# Nanobody design against a bacterial GIY-YIG nuclease family protein

Target, a GIY-YIG nuclease family protein: MDAEIADYIASVILLAKATFHSVQHSTDSTPKRSILRLEAGYGSYRVLVTELFSDNRRRKYRYYLLQDNYVEAGFDNSPDPRAIRLKYGSIGQAHVGELIPHLHQVDKTELTLTDEIVFQAFVQWLQENYPTPS

Starting nanobody, numbered sequentially along the chain: QVQLVESGGGLVQAGDSLRLSCAASGLRLGLYNMGWFRQAPGREREFVASIQPDGTKDYGTDSVKGRFAISRDNAKNTMYLQMNSLKPEDTAVYYCAAARRPPGGKFDFYWGQGTQVTVSS

A model of the two together, with the target as the first chain:
């Protein structure tokens, strides 16, 4: 399992280096968790990437596209009361802390539900919706 | 079917040089973003170097930059990593990788099986 997570994290780094500029990253691994943090440039945008694997089955991710401090888009599955309300119709007692994939837009003022995605899907989405000259 | 096969690893002493090769079949290496990664025992897999189709190169850390050089030979469909002034901390399994995102197409990503490099003090 750790080898599988290590392979995925390396693939994220290689694809980021191939897609973005000024890539900086760090990894931190313990027997219970692995974290990748990555910051890069994409044209005039800044890209923030987090991949967190806590125990072998729970994965959290954040893929944010920023212009200065403005959130152009943010794919995320961290707990969010707005995502709970959108999925279940109310901020549910039993759903607090649930990982619900979602997309932030318009500086996080709009939120839509998504499927869970991987970094490669984010890159594809980014290049289709925010193409850069080059 | 796509294969990436690393070779050139071995046991050397500190200060020695090695050249690793990554031979590709089933893909045209010059169309891919190619890279080297390494993994030491008990450590996470670490980015070492990459070369893009346009020839742009990148290196993982300042200690690797200046000692290691990535290159490729498209006619032989092979990528290389020249490693000079080797140190014991360079001891690892070295993996090559290939990545390509065609416009509107599926993401292609492949790993090699790795080659061991051991640098004794």
């Amino acid at each position: 399992m750790d080898a599988e997570i290590a392979d995925y994290i390396a693939s994220v780094i290689l694809l980021a280096k191939a897609t973005f500029h000024s890539v900086q990253h760090s990894t931190d691994s313990t027997p219970k968790r692995s974290i990748l943090r990555l910051e890069a440039g994409y044209g005039s945008y800044r890209v923030l990437v987090t991949e967190l694997f806590s125990d072998n089955r729970r994965r959290k991710y954040r893929y944010y596209l920023l212009q200065d401090n403005y959130v152009e888009a943010g794919f995320d599955n961290s707990p969010d009361p707005r995502a709970i309300r959108l999925k279940y119709g109310s901020i549910g007692q039993a759903h607090v802390g649930e990982l619900i994939p979602h997309l932030h837009q318009v500086d996080k003022t709009e939120l839509t539900l998504t499927d869970e995605i991987v970094f490669q899907a984010f890159v594809q989405w980014l290049q289709e919706n925010y193409p850069t000259p080059s | 079917q796509v294969q990436l096969v690393e070779s050139g690893g071995g046991l050397v002493q500190a200060g020695d040089s090695l050249r690793l090769s990554c031979a590709a079949s089933g893909l045209r290496l010059g169309l891919y973003n190619m890279g080297w990664f390494r993994q030491a025992p008990g450590r996470e897999r670490e980015f070492v170097a990459s070369i893009q189709p346009d020839g742009t190169k990148d290196y993982g850390t300042d200690s690797v930059k200046g000692r290691f050089a990535i290159s490729r030979d498209n006619a032989k469909n092979t990528m290389y990593l020249q490693m000079n002034s080797l140190k014991p901390e360079d001891t690892a399994v070295y993996y090559c990788a290939a990545a390509r995102r065609p416009p509107g197409g599926k993401f292609d990503f492949y790993w090699g099986q790795g080659t061991q490099v051991t640098v004794s003090s």

All structures and binding outcomes here are computed predictions, not assay measurements.

## 1. p.Asn33Ala, p.Gly35Leu and p.Ala99Tyr

The starting nanobody serves as the template, the best design so far. In its CDR1, Asn33 rests against target Ala18 and Gly35 grazes target Leu14, which Ala99 in CDR3 also contacts. The triple mutant shows poorer predicted binding, and the template stays.

No reliable docked position emerges. Two much larger side chains aimed at the same target leucine may crowd it, though the three mutations cannot be judged separately.

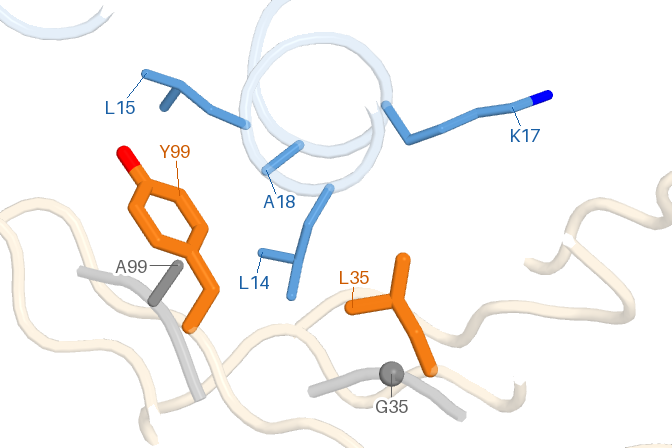
Close-up of p.Ala99Tyr and p.Gly35Leu with target Leu14, Leu15, Lys17 and Ala18, showing old side chains in gray, new ones in orange and target residues in blue. The close-ups each come from a single predicted structure, whose polar contacts are dashed; some don't hold up in repeat predictions, and the text doesn't count them.

## 2. p.Phe109Gln

Phe109 in CDR3 lies against target Ser11. Should p.Phe109Gln be adopted, the target is expected to be held more weakly, so phenylalanine stays.

The mutant cannot be placed on the target with confidence. This mutation is made alone, which suggests that a flexible, polar amide is a poor substitute for a flat, nonpolar ring against this target helix.

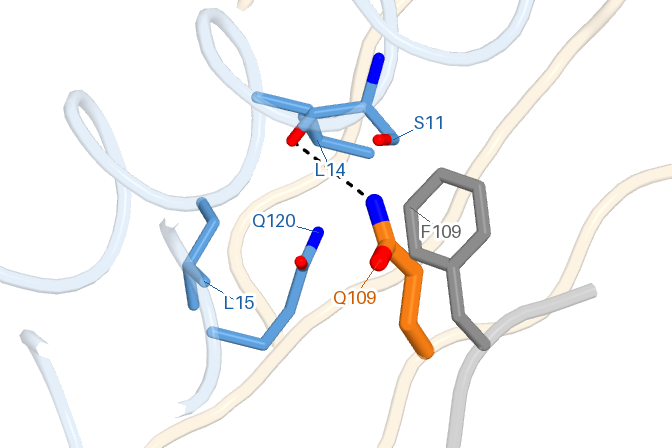
Close-up of p.Phe109Gln with target Ser11, Leu14, Leu15 and Gln120.

## 3. p.Ser50Tyr and p.Asp58Asn

In CDR2, Ser50 brushes target Leu14 and Lys17, while Asp58 leans on that lysine and forms a salt bridge with it. With both mutations tried, binding drops, per the model, and neither is kept.

The binding mode becomes uncertain. Asparagine gives up the salt bridge, but later mutants with Ser58 manage without it, so crowding by the tyrosine is a plausible explanation.

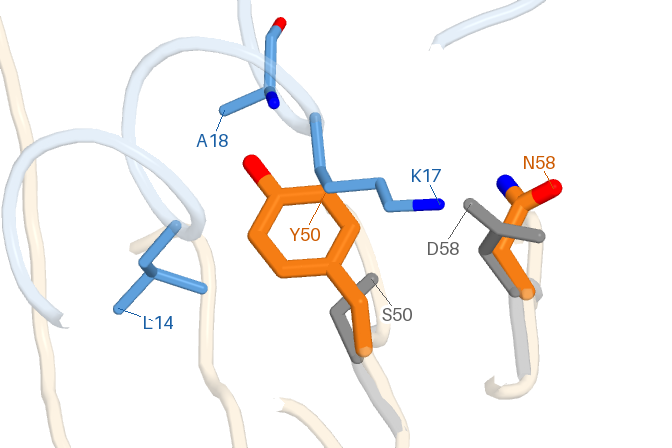
Close-up of p.Ser50Tyr and p.Asp58Asn, laid onto the template's pose, with target Leu14, Lys17 and Ala18.

## 4. p.Gly35Glu and p.Ser50Arg

The nanobody's Gly35 and Ser50 both sit at the edge of contact with target Leu14, and Ser50 also skims target Lys17. Given these mutations, the model expects diminished binding, and the template is unchanged.

No dependable complex is predicted. Long, charged side chains would be costly to bury beside a leucine, and the arginine could also repel the target's lysine.

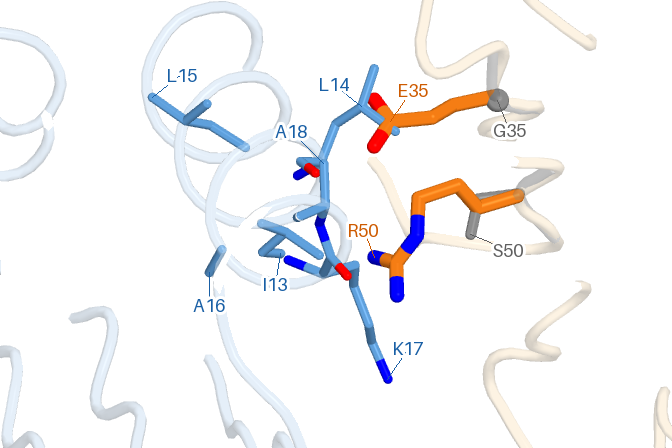
Close-up of p.Ser50Arg and p.Gly35Glu, laid onto the template's pose, with target residues Ile13 through Ala18.

## 5. p.Gln52Asn and p.Ala99Leu

Gln52 in CDR2 lightly touches target Lys17 and Ala18, and Ala99 in CDR3 meets target Leu14. The double mutant is predicted to bind far more strongly and becomes the template.

Leu99 reaches both Leu14 and Leu15 of the target, while the shorter Asn52 only brushes target Ala18. Burying more of these neighboring leucines is the likelier source of the gain, although neither mutation is tested alone.

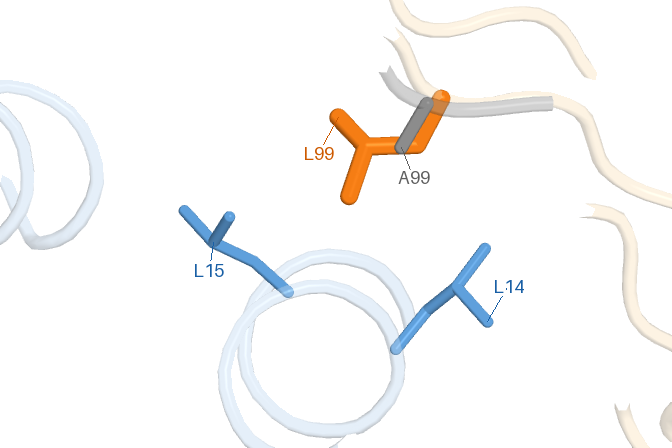
Close-up of p.Ala99Leu with target Leu14 and Leu15.

## 6. p.Asn33Ile, p.Leu99His and p.Arg101Gln

In the template, Asn33 contacts target Ala18 and Leu99 covers target Leu14 and Leu15. Arg101 in CDR3 lies along target Gln124 and forms a salt bridge with target Glu128. With these mutations, the nanobody ends up binding worse in the model, and the template stays.

Ile33 spreads across target Leu14, Leu15 and Ala18, but His99 leaves the leucines for target Ser11. Gln101 rests on target Gln120 and hydrogen-bonds to its backbone. The salt bridge from framework Arg45 to target Asp7 also disappears. The added nonpolar contact at position 33 apparently cannot offset the other changes.

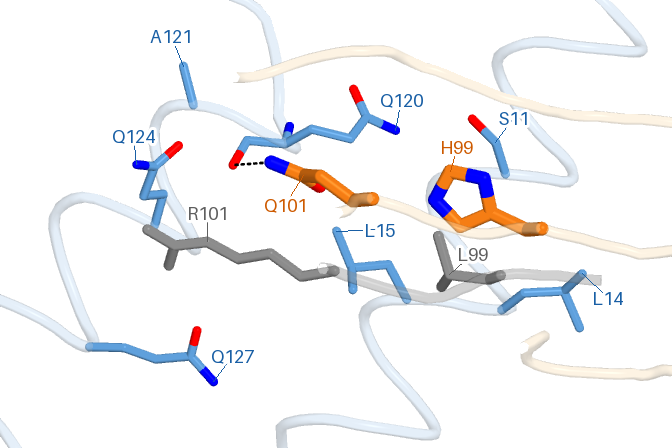
Close-up of p.Arg101Gln and p.Leu99His with target Ser11, Leu14, Leu15, Gln120 and Gln124.

## 7. p.Gly35Ser, p.Phe107Gly and p.Phe109Tyr

The template's Gly35 grazes target Leu14. In CDR3, Phe107 sits against target Leu15, Gln120 and Val123, and Phe109 against target Ser11 and Leu14. This mutant shows much poorer predicted binding and is set aside.

Its placement on the target is unresolved. Glycine removes a side chain that bridges helical stretches of the target and may loosen the loop, while the other mutations add hydroxyls near a nonpolar surface. Any of these could contribute.

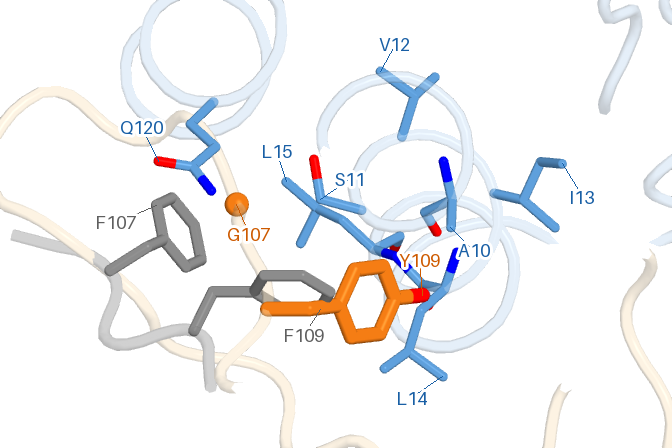
Close-up of p.Phe109Tyr and p.Phe107Gly, laid onto the template's pose, with target Ser11, Leu14, Leu15 and Gln120.

## 8. p.Leu99Arg, p.Arg101Asn and p.Phe107Asn

In CDR3, Leu99 and Phe107 together cover target Leu14, Leu15, Gln120 and Val123, while Arg101 engages target Gln124 and Glu128. Should these mutations be adopted, the target is expected to be held far more weakly, so the template stays.

The model finds no convincing arrangement for the pair. Charged and polar groups probably suit the target's leucines and valine poorly, since they would shed water with little to hydrogen-bond to in return.

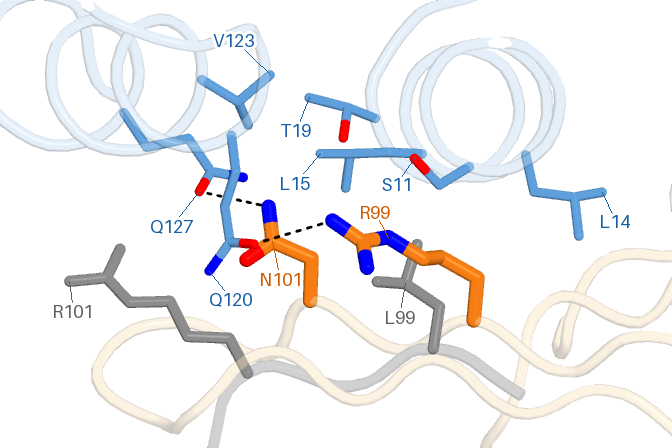
Close-up of p.Leu99Arg and p.Arg101Asn with target Ser11, Leu14, Leu15, Gln120 and Val123.

## 9. p.Arg101Leu

The template's Arg101 runs along target Gln124 and pairs with target Glu128. With leucine tried here, binding rises sharply, per the model, and this mutant becomes the template.

Leu101 nestles among target Leu15, Gln120, Val123 and Gln124. Nearby in CDR3, Gly105 gains a backbone hydrogen bond to target Gln124, Leu99 extends to target Ser11, and Phe107 trades target Leu15 for Ser11. The gain belongs to this one mutation. Filling the nonpolar patch between the helices appears to be worth more than the lost salt bridge.

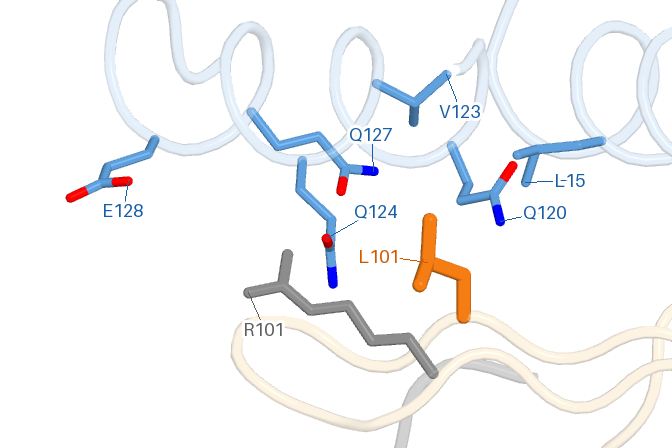
Close-up of p.Arg101Leu with target Leu15, Gln120, Val123, Gln124 and Glu128.

## 10. p.Asp58Leu, p.Ala97Glu and p.Leu99Gln

The template's Asp58 pairs with target Lys17. In CDR3, Ala97 just reaches target Leu14, and Leu99 spans target Ser11, Leu14 and Leu15. Given these mutations, the model expects greatly diminished binding, and none is carried forward.

No trustworthy binding geometry results. The chemistry looks mismatched at both sites, with a charge and an amide facing the target's leucines and a hydrocarbon facing its lysine.

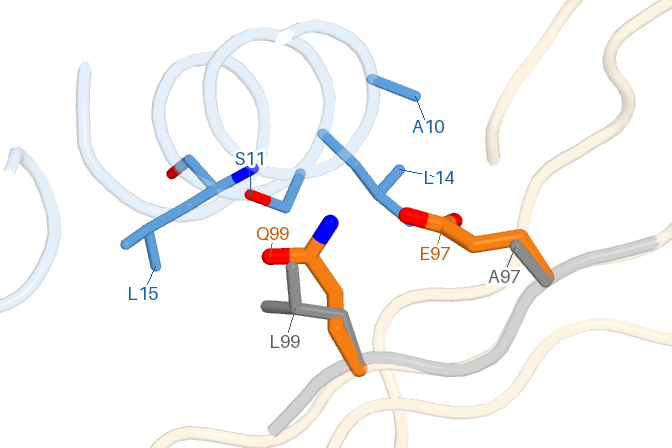
Close-up of p.Leu99Gln and p.Ala97Glu, laid onto the template's pose, with target Ala10, Ser11, Leu14 and Leu15.

## 11. p.Gly35Leu, p.Leu99Val and p.Leu101Ala

The template's Gly35 skims target Leu14, Leu99 covers target Ser11, Leu14 and Leu15, and Leu101 meets target Leu15, Gln120, Val123 and Gln124. The triple mutant is predicted to bind far less strongly and is dropped.

It has no well-defined position on the target. All the new side chains are nonpolar, so fit is the likely problem: valine and alanine lack leucine's reach, while Leu35 adds bulk where there may be no room.

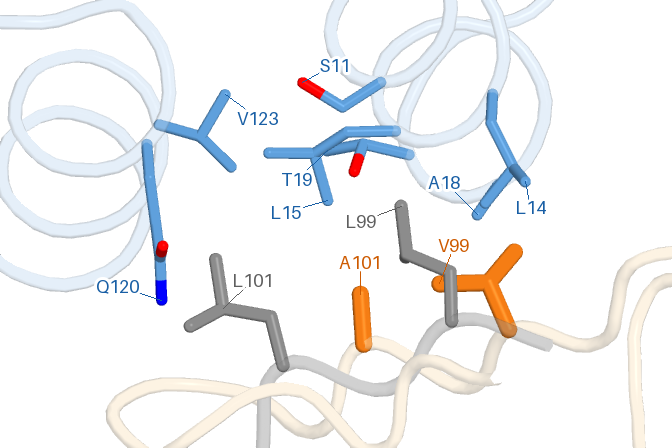
Close-up of p.Leu101Ala and p.Leu99Val with target Ser11, Leu14, Leu15, Gln120 and Val123.

## 12. p.Asn33His, p.Asp58Ser and p.Phe107Leu

In the template, Asn33 touches target Ala18, Asp58 forms its salt bridge with target Lys17, and Phe107 lies on target Ser11 and Gln120. As for this combination, the nanobody ends up binding about as well as before in the model, and the template stays.

His33 keeps the contact with target Ala18, and Ser58 hydrogen-bonds to target Lys17. Leu107 only brushes target Ser11, Leu15 and Gln120. Framework Phe47 gains target His25, while Arg45 loses its salt bridge to target Asp7. Neither the charge at 58 nor the ring at 107 seems essential.

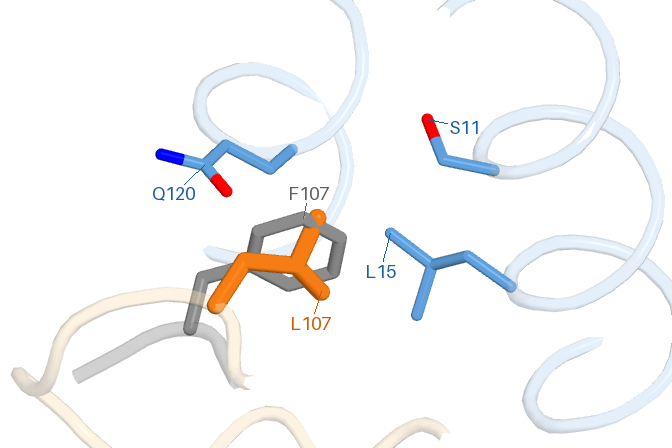
Close-up of p.Phe107Leu with target Ser11, Leu15 and Gln120.

## 13. p.Asp58Gly and p.Gly105Leu

The template's Asp58 pairs with target Lys17, and the backbone of its Gly105 hydrogen-bonds to target Gln124. This mutant shows much poorer predicted binding and is not kept.

Gly58 makes no lasting contact, and Leu105 rests against target Gln124 without the hydrogen bond. Leu101 loses target Val123 and Arg45 loses its salt bridge to target Asp7, although Phe47 and Asn52 pick up target His25 and Ala18, respectively. Replacing Gly105 may distort CDR3, but leaving target Lys17 without its partner at 58 could also matter.

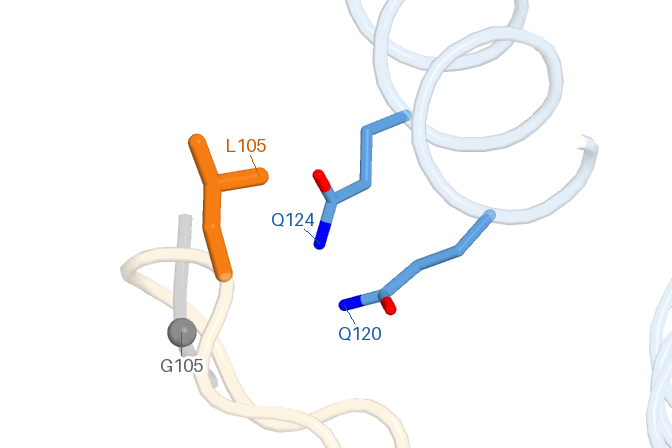
Close-up of p.Gly105Leu with target Gln120 and Gln124.

## 14. p.Asp58Ser, p.Pro102Leu and p.Phe107Leu

In the template, Asp58 pairs with target Lys17, Pro102 in CDR3 has no persistent target contact, and Phe107 meets target Ser11 and Gln120. Should these mutations be adopted, the target is expected to be held more tightly, so this mutant becomes the template.

Ser58 stays against target Lys17, Leu107 rests on target Gln120, and Leu102 makes no stable contact. Asn52 settles onto target Ala18, while framework Glu44 loses a hydrogen bond to the backbone of target Ser29. These contacts do not explain the gain. Mutant 12 shares two of the mutations, hinting that removing the proline helps the loop, but its His33 clouds the comparison.

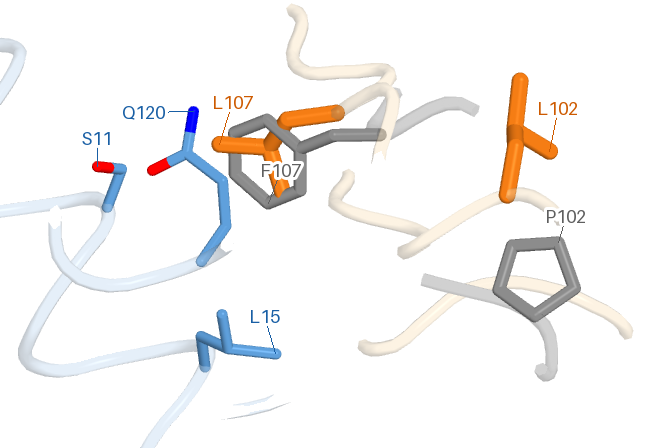
Close-up of p.Phe107Leu and p.Pro102Leu with target Ser11, Leu15 and Gln120.

## 15. p.Asn33Asp, p.Gly35Ser and p.Leu101Pro

The template's Asn33 touches target Ala18, Gly35 grazes target Leu14, and Leu101 sits on target Leu15 and Val123. With these mutations tried, binding drops steeply, per the model, and the template stays.

The docking is again unreliable. Proline lacks leucine's reach and constrains the backbone, while the CDR1 mutations bring a charge and a hydroxyl toward nonpolar target residues. Their separate effects are unknown.

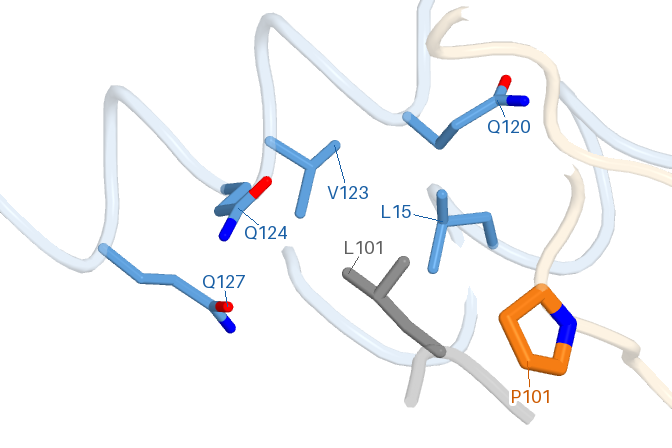
Close-up of p.Leu101Pro, laid onto the template's pose, with target Leu15, Gln120, Val123 and Gln124.

## 16. p.Lys106Glu and p.Asp108Leu

Neither Lys106 nor Asp108 in CDR3 is in regular contact with the target. Given these mutations, the model expects essentially unaltered binding, and the template is retained.

The new side chains also stay clear of the target, which probably explains the tolerance. Gly105 loses its backbone hydrogen bond to target Gln124 at no evident cost, so that bond alone is unlikely to account for mutant 13.

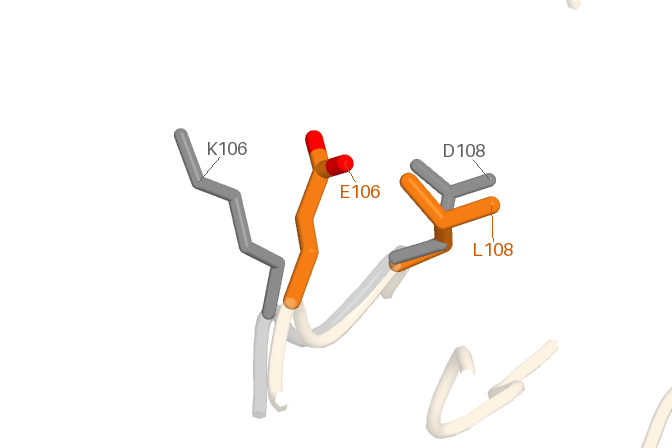
Close-up of p.Lys106Glu and p.Asp108Leu, with no target residue near enough to be drawn.

## The resulting design

The best design is mutant 14, carrying p.Gln52Asn, p.Asp58Ser, p.Ala99Leu, p.Arg101Leu, p.Pro102Leu and p.Phe107Leu. Its interface is modelled with confidence, and it is predicted to bind far better than the starting nanobody.

Final sequence: QVQLVESGGGLVQAGDSLRLSCAASGLRLGLYNMGWFRQAPGREREFVASINPDGTKSYGTDSVKGRFAISRDNAKNTMYLQMNSLKPEDTAVYYCAALRLLPGGKLDFYWGQGTQVTVSS

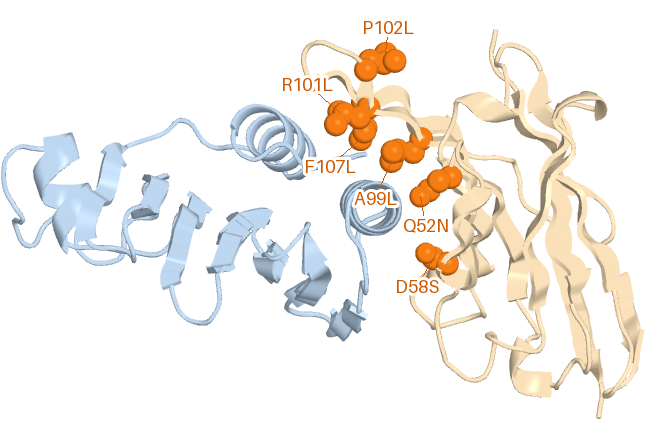
The whole final complex, with the target in pale blue, the nanobody in pale orange and the side chains that differ from the start as orange spheres.

## What the target wants from a binder

The predictions favor well-fitted nonpolar side chains on the helical surface around target Leu14, Leu15 and Val123. Leucine is preferred at nanobody position 99, covering target Ser11, Leu14 and Leu15, and at 101, joining target Leu15 to Val123. Phenylalanine is favored at 109, against target Ala10 and Ser11, while 107 accepts leucine or phenylalanine beside target Gln120.

The framework supplies much of the remaining interface. Phe37 and Trp111 meet target Ala10, Phe37 also touches target Leu14, and Phe47 lies on target Ile13 and Lys17. Arg45 pairs with target Asp7, and Glu44 hydrogen-bonds to target Ser29. These positions are never mutated, so their preferences are untested. At the rim, Asn33 and Asn52 rest on target Ala18, and serine or aspartate at 58 suits target Lys17. Positions 106 and 108 appear tolerant.

The predictions disfavor glutamine at 109. On evidence from combined mutations only, they also argue against polar, aromatic or shorter replacements for Leu99, shortening Leu101, glycine or asparagine at 107, and glycine at 58. Positions 35, 50, 97 and 105 look safest left small, since every mutant that enlarges one of them is predicted to bind worse.